The target is a LysR-family DNA-binding transcriptional regulator from Clostridium.

Target sequence: MNLNQLKYFSVLAKVQHYTKAANILSISQPSLSNSISSLEEELGTELFEKKGRNIFLTKYGRVFLKYVDSALDTLKLGEKEIYKITGSSKGLVDLAYTNDIDSTFLPNIIEKFYNSSNEKSQISFSFNQEDNLAIIDGLQDGRYDLGLCSHVIKTKDIEFLPIKRQNLSVVVSDLHELSNYESVDLRDISSYAMISFNPNNLIYKSITDMFVEVSTTPNVICEVKDIATLASLVNINYGISIVPETQYLNNFNVKVIPINNPFHERFIYLAFSKEKFQSPMVRLFKNFILEQSKIEFL

Starting minibinder: MIVFSDEQLKEILEYLRERAEYFLEKYEDEEDFFILLNYLQFLALYGKVPKGYEKRIKKVAEKYGIEIEELEEVAEEAKEKLE

Predicted structure:
């Protein structure tokens, strides 16, 4: 059993066509076929079966594929880690974040980071939107260097550091009667037409929990996927909403009003592995974020 | 600005986590754990806490019989690891 046989098996399983898989792998179809047959002989079973001109995984092929893909991914992560240690990845920082983080936060931090040093040409970022569990998994297996989360989960190998306060606030049109309030109690706004985030946004649960805490049901008239649509509807006074504090709203004729009841405090957390290697560039960016958090105060 | 080495930061964070776990013992509520841990982190890493956080930490401290002064001592001990 060798690495090429496993790579060929994985590609063939995905493409399900010998000639197409051979083209992707830049090998001849006879070479691919012989490699697969040799692997099947070694395992004592067929991994593929033919149905007409196409091929499909057998039951045994599906079982083996899970382990092959896991092994190949693990080796790829090991290579990636070596490239980061040696500087061959040219300063790549892999970032993951949840969909309830203010969309202006990362860009603002990165801009400040680039402006703070002339050695920026070798530092680049990948941006990966994930749910909380996927961020933790990716930090543990090395897919991600740093995570940005609004929710924390106790684990033995991931650290969570609060780096920015991002409270929830009511947003209304400049023309709305609430626009002159210094703060609002959620019990007092339940009768107003409300625009909500849909349940796929992590903020939905946070907002729902606040209303449950004060035994109040909001009058939700529609649900939207993103802050852009939400802000546009609030801007025309179609309804009010609850949002994380964000500079994005500065582009609209709206007022952001603090919530005085229930008490609610929300943070953006920086998440990272205690155990995984961090390249010099990852450490530099991590320390920059911590410095900015100290200056700005949470 | 104070720059932490990776080793200094790791030592501080491990100490704070161990102390937070010690204060909560068997009655580990995950939310209470992070409220307590974040308080220690605010003090040790940033030197102060967000406005209004005192209400949260007082509730947790009262629930588990913890004196705020004990938490402040833990944060100071953690900062001594920088020296």
């Amino acid at each position: 059993m060798n690495l090429n046989q496993l790579k060929y098996f994985s590609v063939l399983a995905k493409v399900q066509h010998y000639t197409k898989a051979a083209n992707i792998l830049s090998i001849s179809q006879p070479s691919l076929s012989n490699s697969i047959s040799s692997l099947e002989e070694e395992l004592g079973t067929e991994l593929f079966e033919k149905k007409g001109r196409n091929i499909f995984l057998t039951k045994y092929g599906r079982v083996f594929l899970k382990y092959v893909d896991s092994a190949l991914d693990t080796l790829k992560l090991g290579e990636k880690e070596i490239y980061k240690i040696t500087g061959s990845s040219k300063g790549l920082v892999d970032l993951a974040y949840t969909n309830d983080i203010d969309s202006t936060f990362l860009p603002n931090i990165i801009e400040k980071f680039y402006n703070s040093s002339n050695e920026k040409s070798q530092i680049s970022f990948s941006f990966n939107q994930e749910d909380n569990l996927a961020i933790i998994d990716g930090l543990q297996d090395g897919r991600y260097d740093l995570g940005l989360c609004s929710h924390v989960i106790k684990t033995k190998d991931i650290e969570f550091l609060p780096i920015k306060r991002q409270n929830l606030s009511v947003v209304v049109s400049d023309l709305h009667e609430l626009s002159n309030y210094e703060s609002v109690d959620l019990r007092d706004i339940s009768s107003y037409a409300m625009i909500s985030f849909n349940p796929n946004n992590l903020i939905y649960k946070s907002i729902t929990d606040m209303f449950v805490e004060v035994s109040t049901t909001p009058n939700v008239i529609c649900e939207v996927k993103d802050i852009a649509t939400l802000a546009s509807l609030v801007n025309i006074n179609y309804g009010i909403s609850i949002v994380p504090e964000t500079q994005y709203l500065n582009n609209f004729n709206v007022k952001v009003i603090p919530i005085n009841n229930p008490f609610h405090e929300r943070f953006i957390y920086l998440a990272f592995s205690k155990e995984k290697f961090q390249s010099p560039m990852v450490r530099l960016f991590k320390n920059f974020i911590l410095e900015q958090s100290k200056i700005e105060f949470l | 600005m104070i720059v932490f080495s990776d080793e200094q930061l790791k030592e501080i964070l491990e100490y704070l986590r161990e102390r937070a776990e010690y204060f909560l013992e068997k009655y580990e509520d995950e939310e209470d754990f992070f409220i307590l841990l974040n308080y220690l982190q605010f003090l040790a890493l940033y030197g102060k806490v967000p406005k209004g956080y005192e209400k949260r930490i007082k509730k947790v401290a009262e629930k588990y019989g913890i004196e705020i002064e004990e938490l402040e001592e833990v944060a100071e001990e953690a900062k001594e690891k920088l020296e």

Every structure here is modelled and every binding outcome is a prediction, not a measurement.

## Mutant 1

With binder replacements E30L and K48L, predicted affinity falls far below that of the running best, the starting design. E30 lies against target K154 and hydrogen-bonds to its backbone, while K48 has no steady partner. Leucine's side chain cannot make that bond, a plausible cost, but the mutant cannot be docked reliably enough to check.

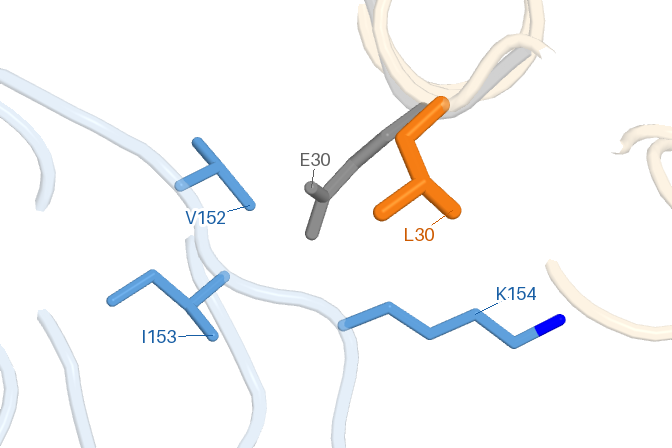
E30L beside target V152, I153 and K154, with the old side chain gray, the new one orange and target residues blue. Throughout, dashed lines are the polar contacts of just the one model drawn; the discussion ignores those that don't recur across predictions.

## Mutant 2

Carrying F42Y and Y53L, the binder is predicted to bind far more weakly than the running best. F42 nestles against target P162, F267 and L298, and Y53 against target E265 and F267. The new pose is uncertain; a hydroxyl may suit that greasy patch poorly, or leucine may cover too little surface.

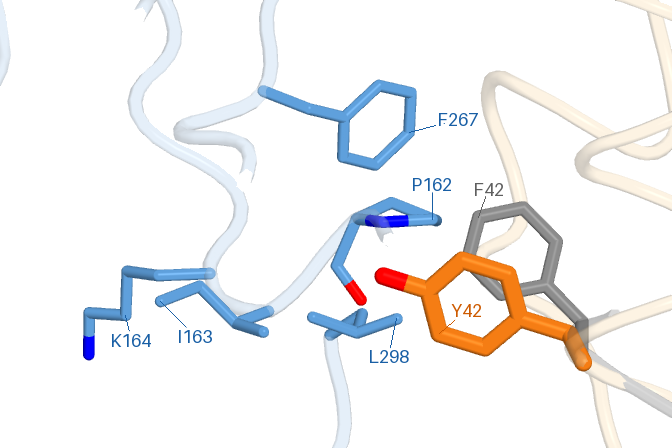
F42Y laid onto the earlier design's pose, with target P162, I163, K164, F267 and L298.

## Mutant 3

L13Y and F33Q are expected to make a much looser binder. L13 fits against target E159, L161 and F272, and F33 rests on target K154. No dependable pose emerges, so crowding by tyrosine and lost nonpolar packing with glutamine are only guesses.

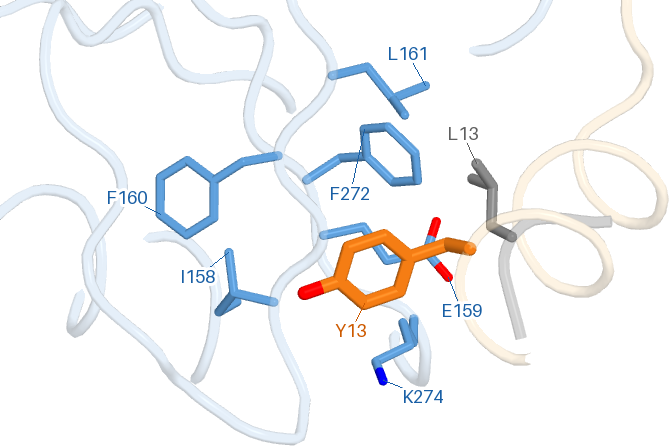
L13Y among target I158, E159, F160, L161, F272 and K274.

## Mutant 4

The predicted consequence of F4N and R17K is roughly preserved binding. Binder position 4 loses its backbone hydrogen bond to target N287, which seems dispensable. K17 keeps arginine's hydrogen bond to the target T155 backbone, without the close approach to positively charged target K274. The starting design remains the running best.

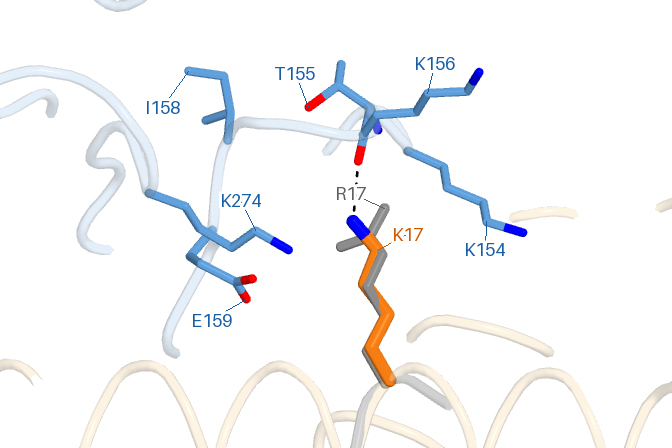
R17K near target K154, T155, K156, I158, E159 and K274.

## Mutant 5

In this binder, I2Q and E30K sharply reduce predicted binding. Position 2 goes from no steady contact to grazing target K294, while K30 loses both the packing and the backbone hydrogen bond at target K154. The charge reversal, next to a target lysine, is the likelier cause, though it is not isolated.

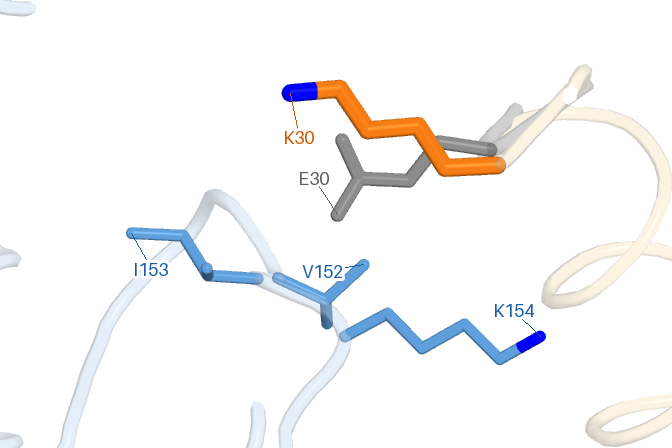
E30K beside target V152, I153 and K154.

## Mutant 6

With F42K and R56K, computed affinity is greatly diminished versus the running best. Binder R56 normally lies along target F263 and E265, and neither new lysine can be placed with confidence. Putting a charge where F42 meets the hydrophobic target P162, F267 and L298 is probably expensive.

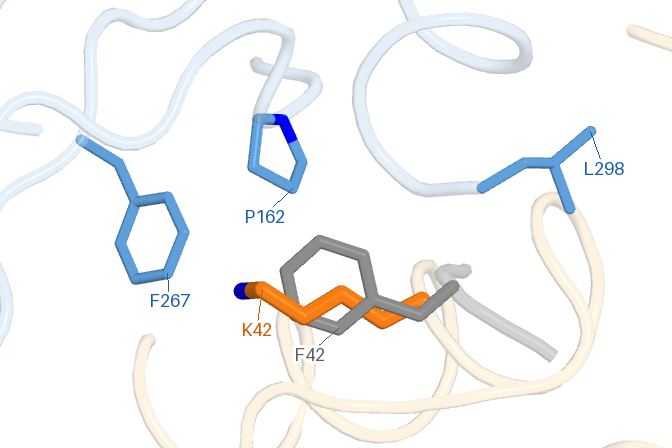
F42K with target P162, F267 and L298.

## Mutant 7

Given P50Q and K51Y, the binder is predicted to bind much more weakly. P50, in the loop before helix 3, touches target F267 and L298, and the backbone of K51 hydrogen-bonds to target R165. Losing proline's rigidity could unsettle both, but there is no trustworthy pose to confirm it.

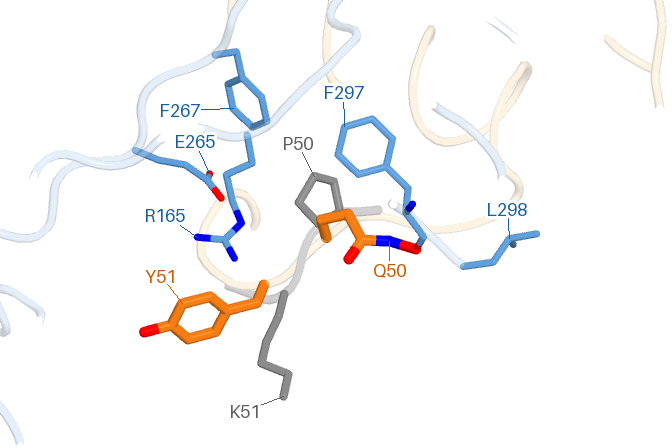
P50Q and K51Y near target R165, E265, F267, F297 and L298.

## Mutant 8

R17L and E30F are expected to give a far looser binder than the running best. The original side chains hydrogen-bond to the target backbone, at T155 and K154 respectively. The mutant's placement is unresolved, but neither hydrophobic side chain can make such a bond, so the grip on this target loop presumably suffers.

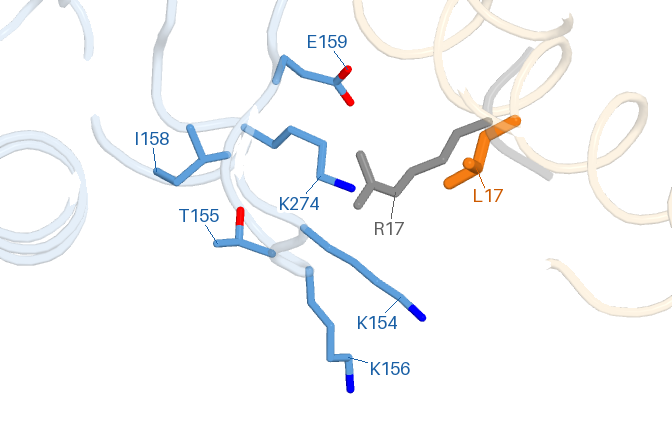
R17L near target K154, T155, K156, I158, E159 and K274.

## Mutant 9

The modelled consequence of F42Y and L45F is severely weakened binding. These helix 2 positions originally cover target P162 and L161 respectively, and the mutant finds no convincing pose. Both mutants containing F42Y fare badly, hinting that the hydroxyl is unwelcome, although added bulk at 45 could also matter.

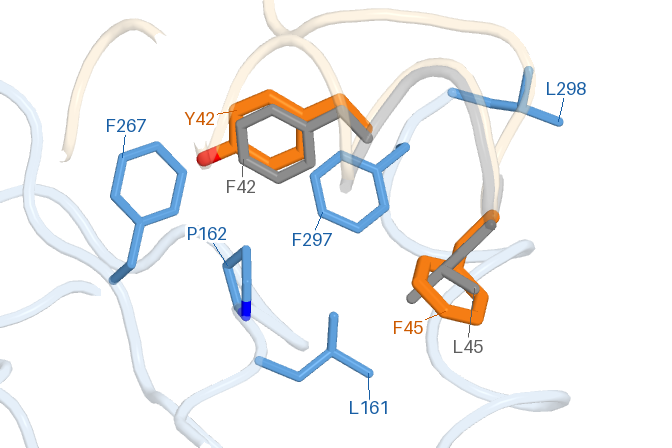
F42Y and L45F with target L161, P162, F267, F297 and L298.

## Mutant 10

Here D6Y and R56F greatly reduce predicted binding. Y6 keeps contact with target R283 and reaches Q278, but forfeits the salt bridge to target K286. F56 adds target H264 to the existing F263 and E265 contacts. Elsewhere, binder L13 leaves target E159 and binder P50 leaves target L298. The new aromatic packing apparently cannot repay these losses.

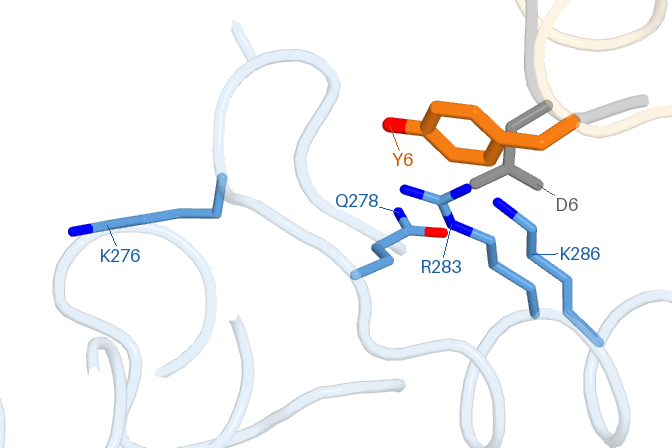
D6Y near target K276, Q278, R283 and K286.

## Mutant 11

With E30F and F33M, predicted affinity is diminished. F30 still leans on target K154 but lacks the hydrogen bond, and M33 lets go of that lysine. Binder E21 also loses its salt bridge to it, while binder L13 and F34 part from target F272 and I153 respectively. The whole neighbourhood seems to loosen.

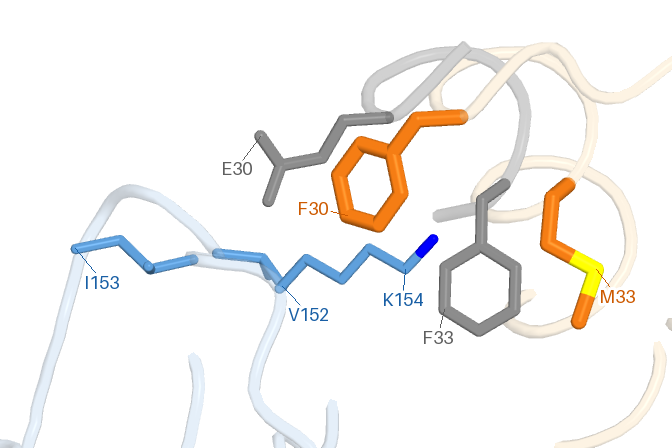
E30F and F33M beside target V152, I153 and K154.

## Mutant 12

Bearing D6Q and K48W, the binder is predicted to bind far more weakly. Q6 stays on target R283 but loses the salt bridge to target K286. Position 48, previously free, now lies against target F297 and L298. Binder F42, Y46 and P50 all lose L298, with F42 and P50 gaining F297, and binder L9 picks up target L290. The missing salt bridge, shared with mutant 10, is a reasonable suspect.

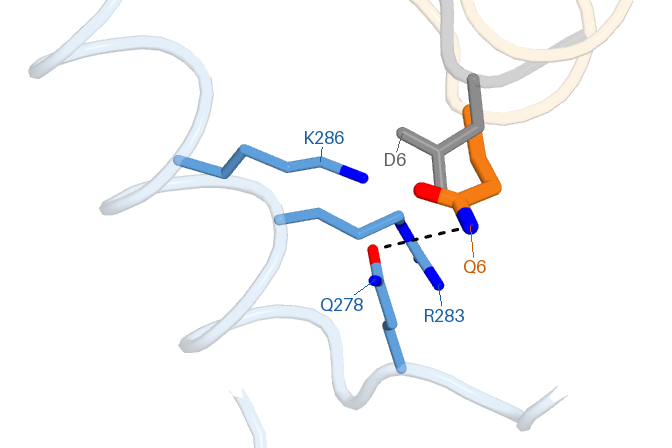
D6Q near target Q278, R283 and K286.

## Mutant 13

V3S and K48N are expected to make a tighter binder than the running best. Position 3 merely trades a glancing contact with target N287 for one with E291, whereas N48 gains a hydrogen bond to the target F297 backbone. Binder F42, Y46 and P50 switch from target L298 to F297, and binder L9 meets target L290. Mutant 12 shows much the same repacking, so the new bond, with D6 intact, may make the difference. Both replacements carry forward into the new running best.

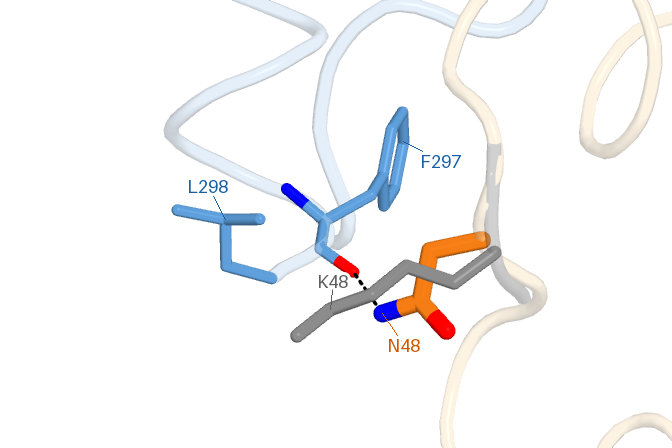
K48N with target F297 and L298.

## Mutant 14

The computed consequence of adding F4H and G52W is weakened binding. H4 gives up a faint contact with target N287, while W52 covers target F263 and E265, where glycine only brushes F263. Binder L9 and E30 lose their packing against target L290 and I153 respectively, perhaps because the bulky indole shifts the binder. Neither replacement is kept.

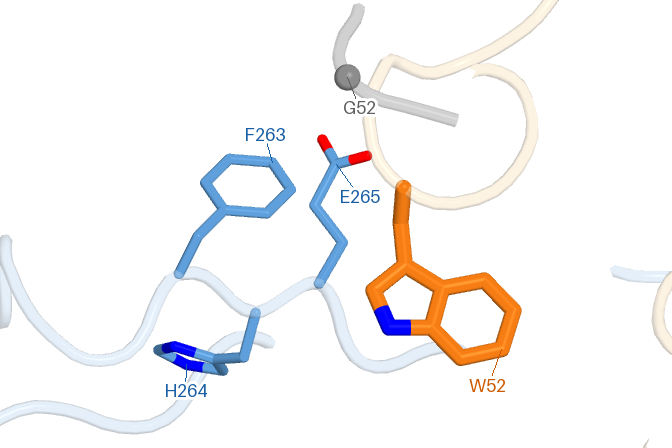
G52W, with the old binder laid onto the new pose, beside target F263, H264 and E265.

## Mutant 15

In this binder, E14D and Y53H boost predicted binding over the running best. Unlike the unengaged E14, D14 forms a salt bridge with target K274, albeit close to the negative target E159. H53 gives up tyrosine's contact with target F267 but stays against target E265, hydrogen-bonding to it through both backbone and side chain. Binder R56 also gains packing there. Either set of polar contacts could explain the gain, and both replacements are kept.

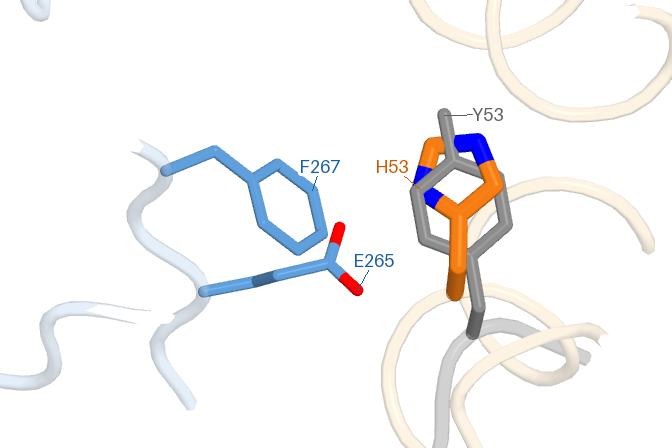
Y53H with target E265 and F267.

## The overall best

Mutant 15 is the overall best, carrying V3S, E14D, K48N and Y53H. Its interface is confidently modelled, and it is predicted to bind more strongly than the starting design.

Final sequence: MISFSDEQLKEILDYLRERAEYFLEKYEDEEDFFILLNYLQFLALYGNVPKGHEKRIKKVAEKYGIEIEELEEVAEEAKEKLE

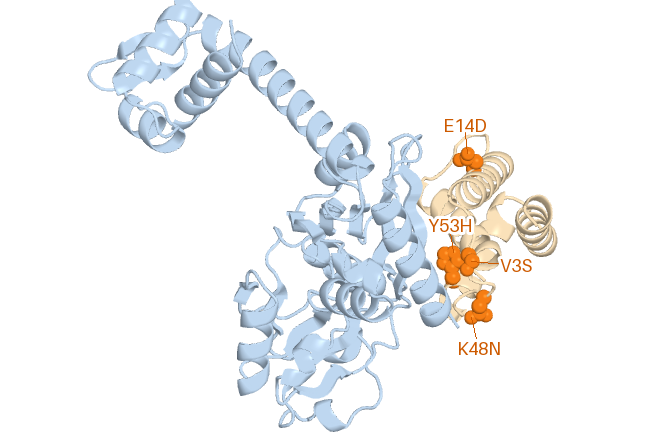
The whole final complex, target pale blue and binder pale orange, with side chains that differ from the start as orange spheres.

## What this target wants

The predictions favor a hydrophobic centre: binder L13 and L45 on target L161, binder F34 on target V152, I153 and F160, and binder F42, Y46 and P50 across target P162, F267 and F297. Alongside it, binder N38 and Q41 hydrogen-bond to target Y269 and the F160 backbone respectively.

Around this centre they favor specific polar partners. The binder's acidic D6, D14 and E21 pair with target K286, K274 and K154 respectively. Glutamate at 30 and arginine or lysine at 17 hold the target backbone at K154 and T155. N48 bonds to the target F297 backbone, and H53 and R56 engage target E265.

Replacements always come in pairs here, so single-position lessons remain inferences. Still, the predictions argue against removing the acids at binder positions 6 and 30, putting a hydroxyl or charge at 42, disturbing P50, or adding aromatic bulk simply to gain contact.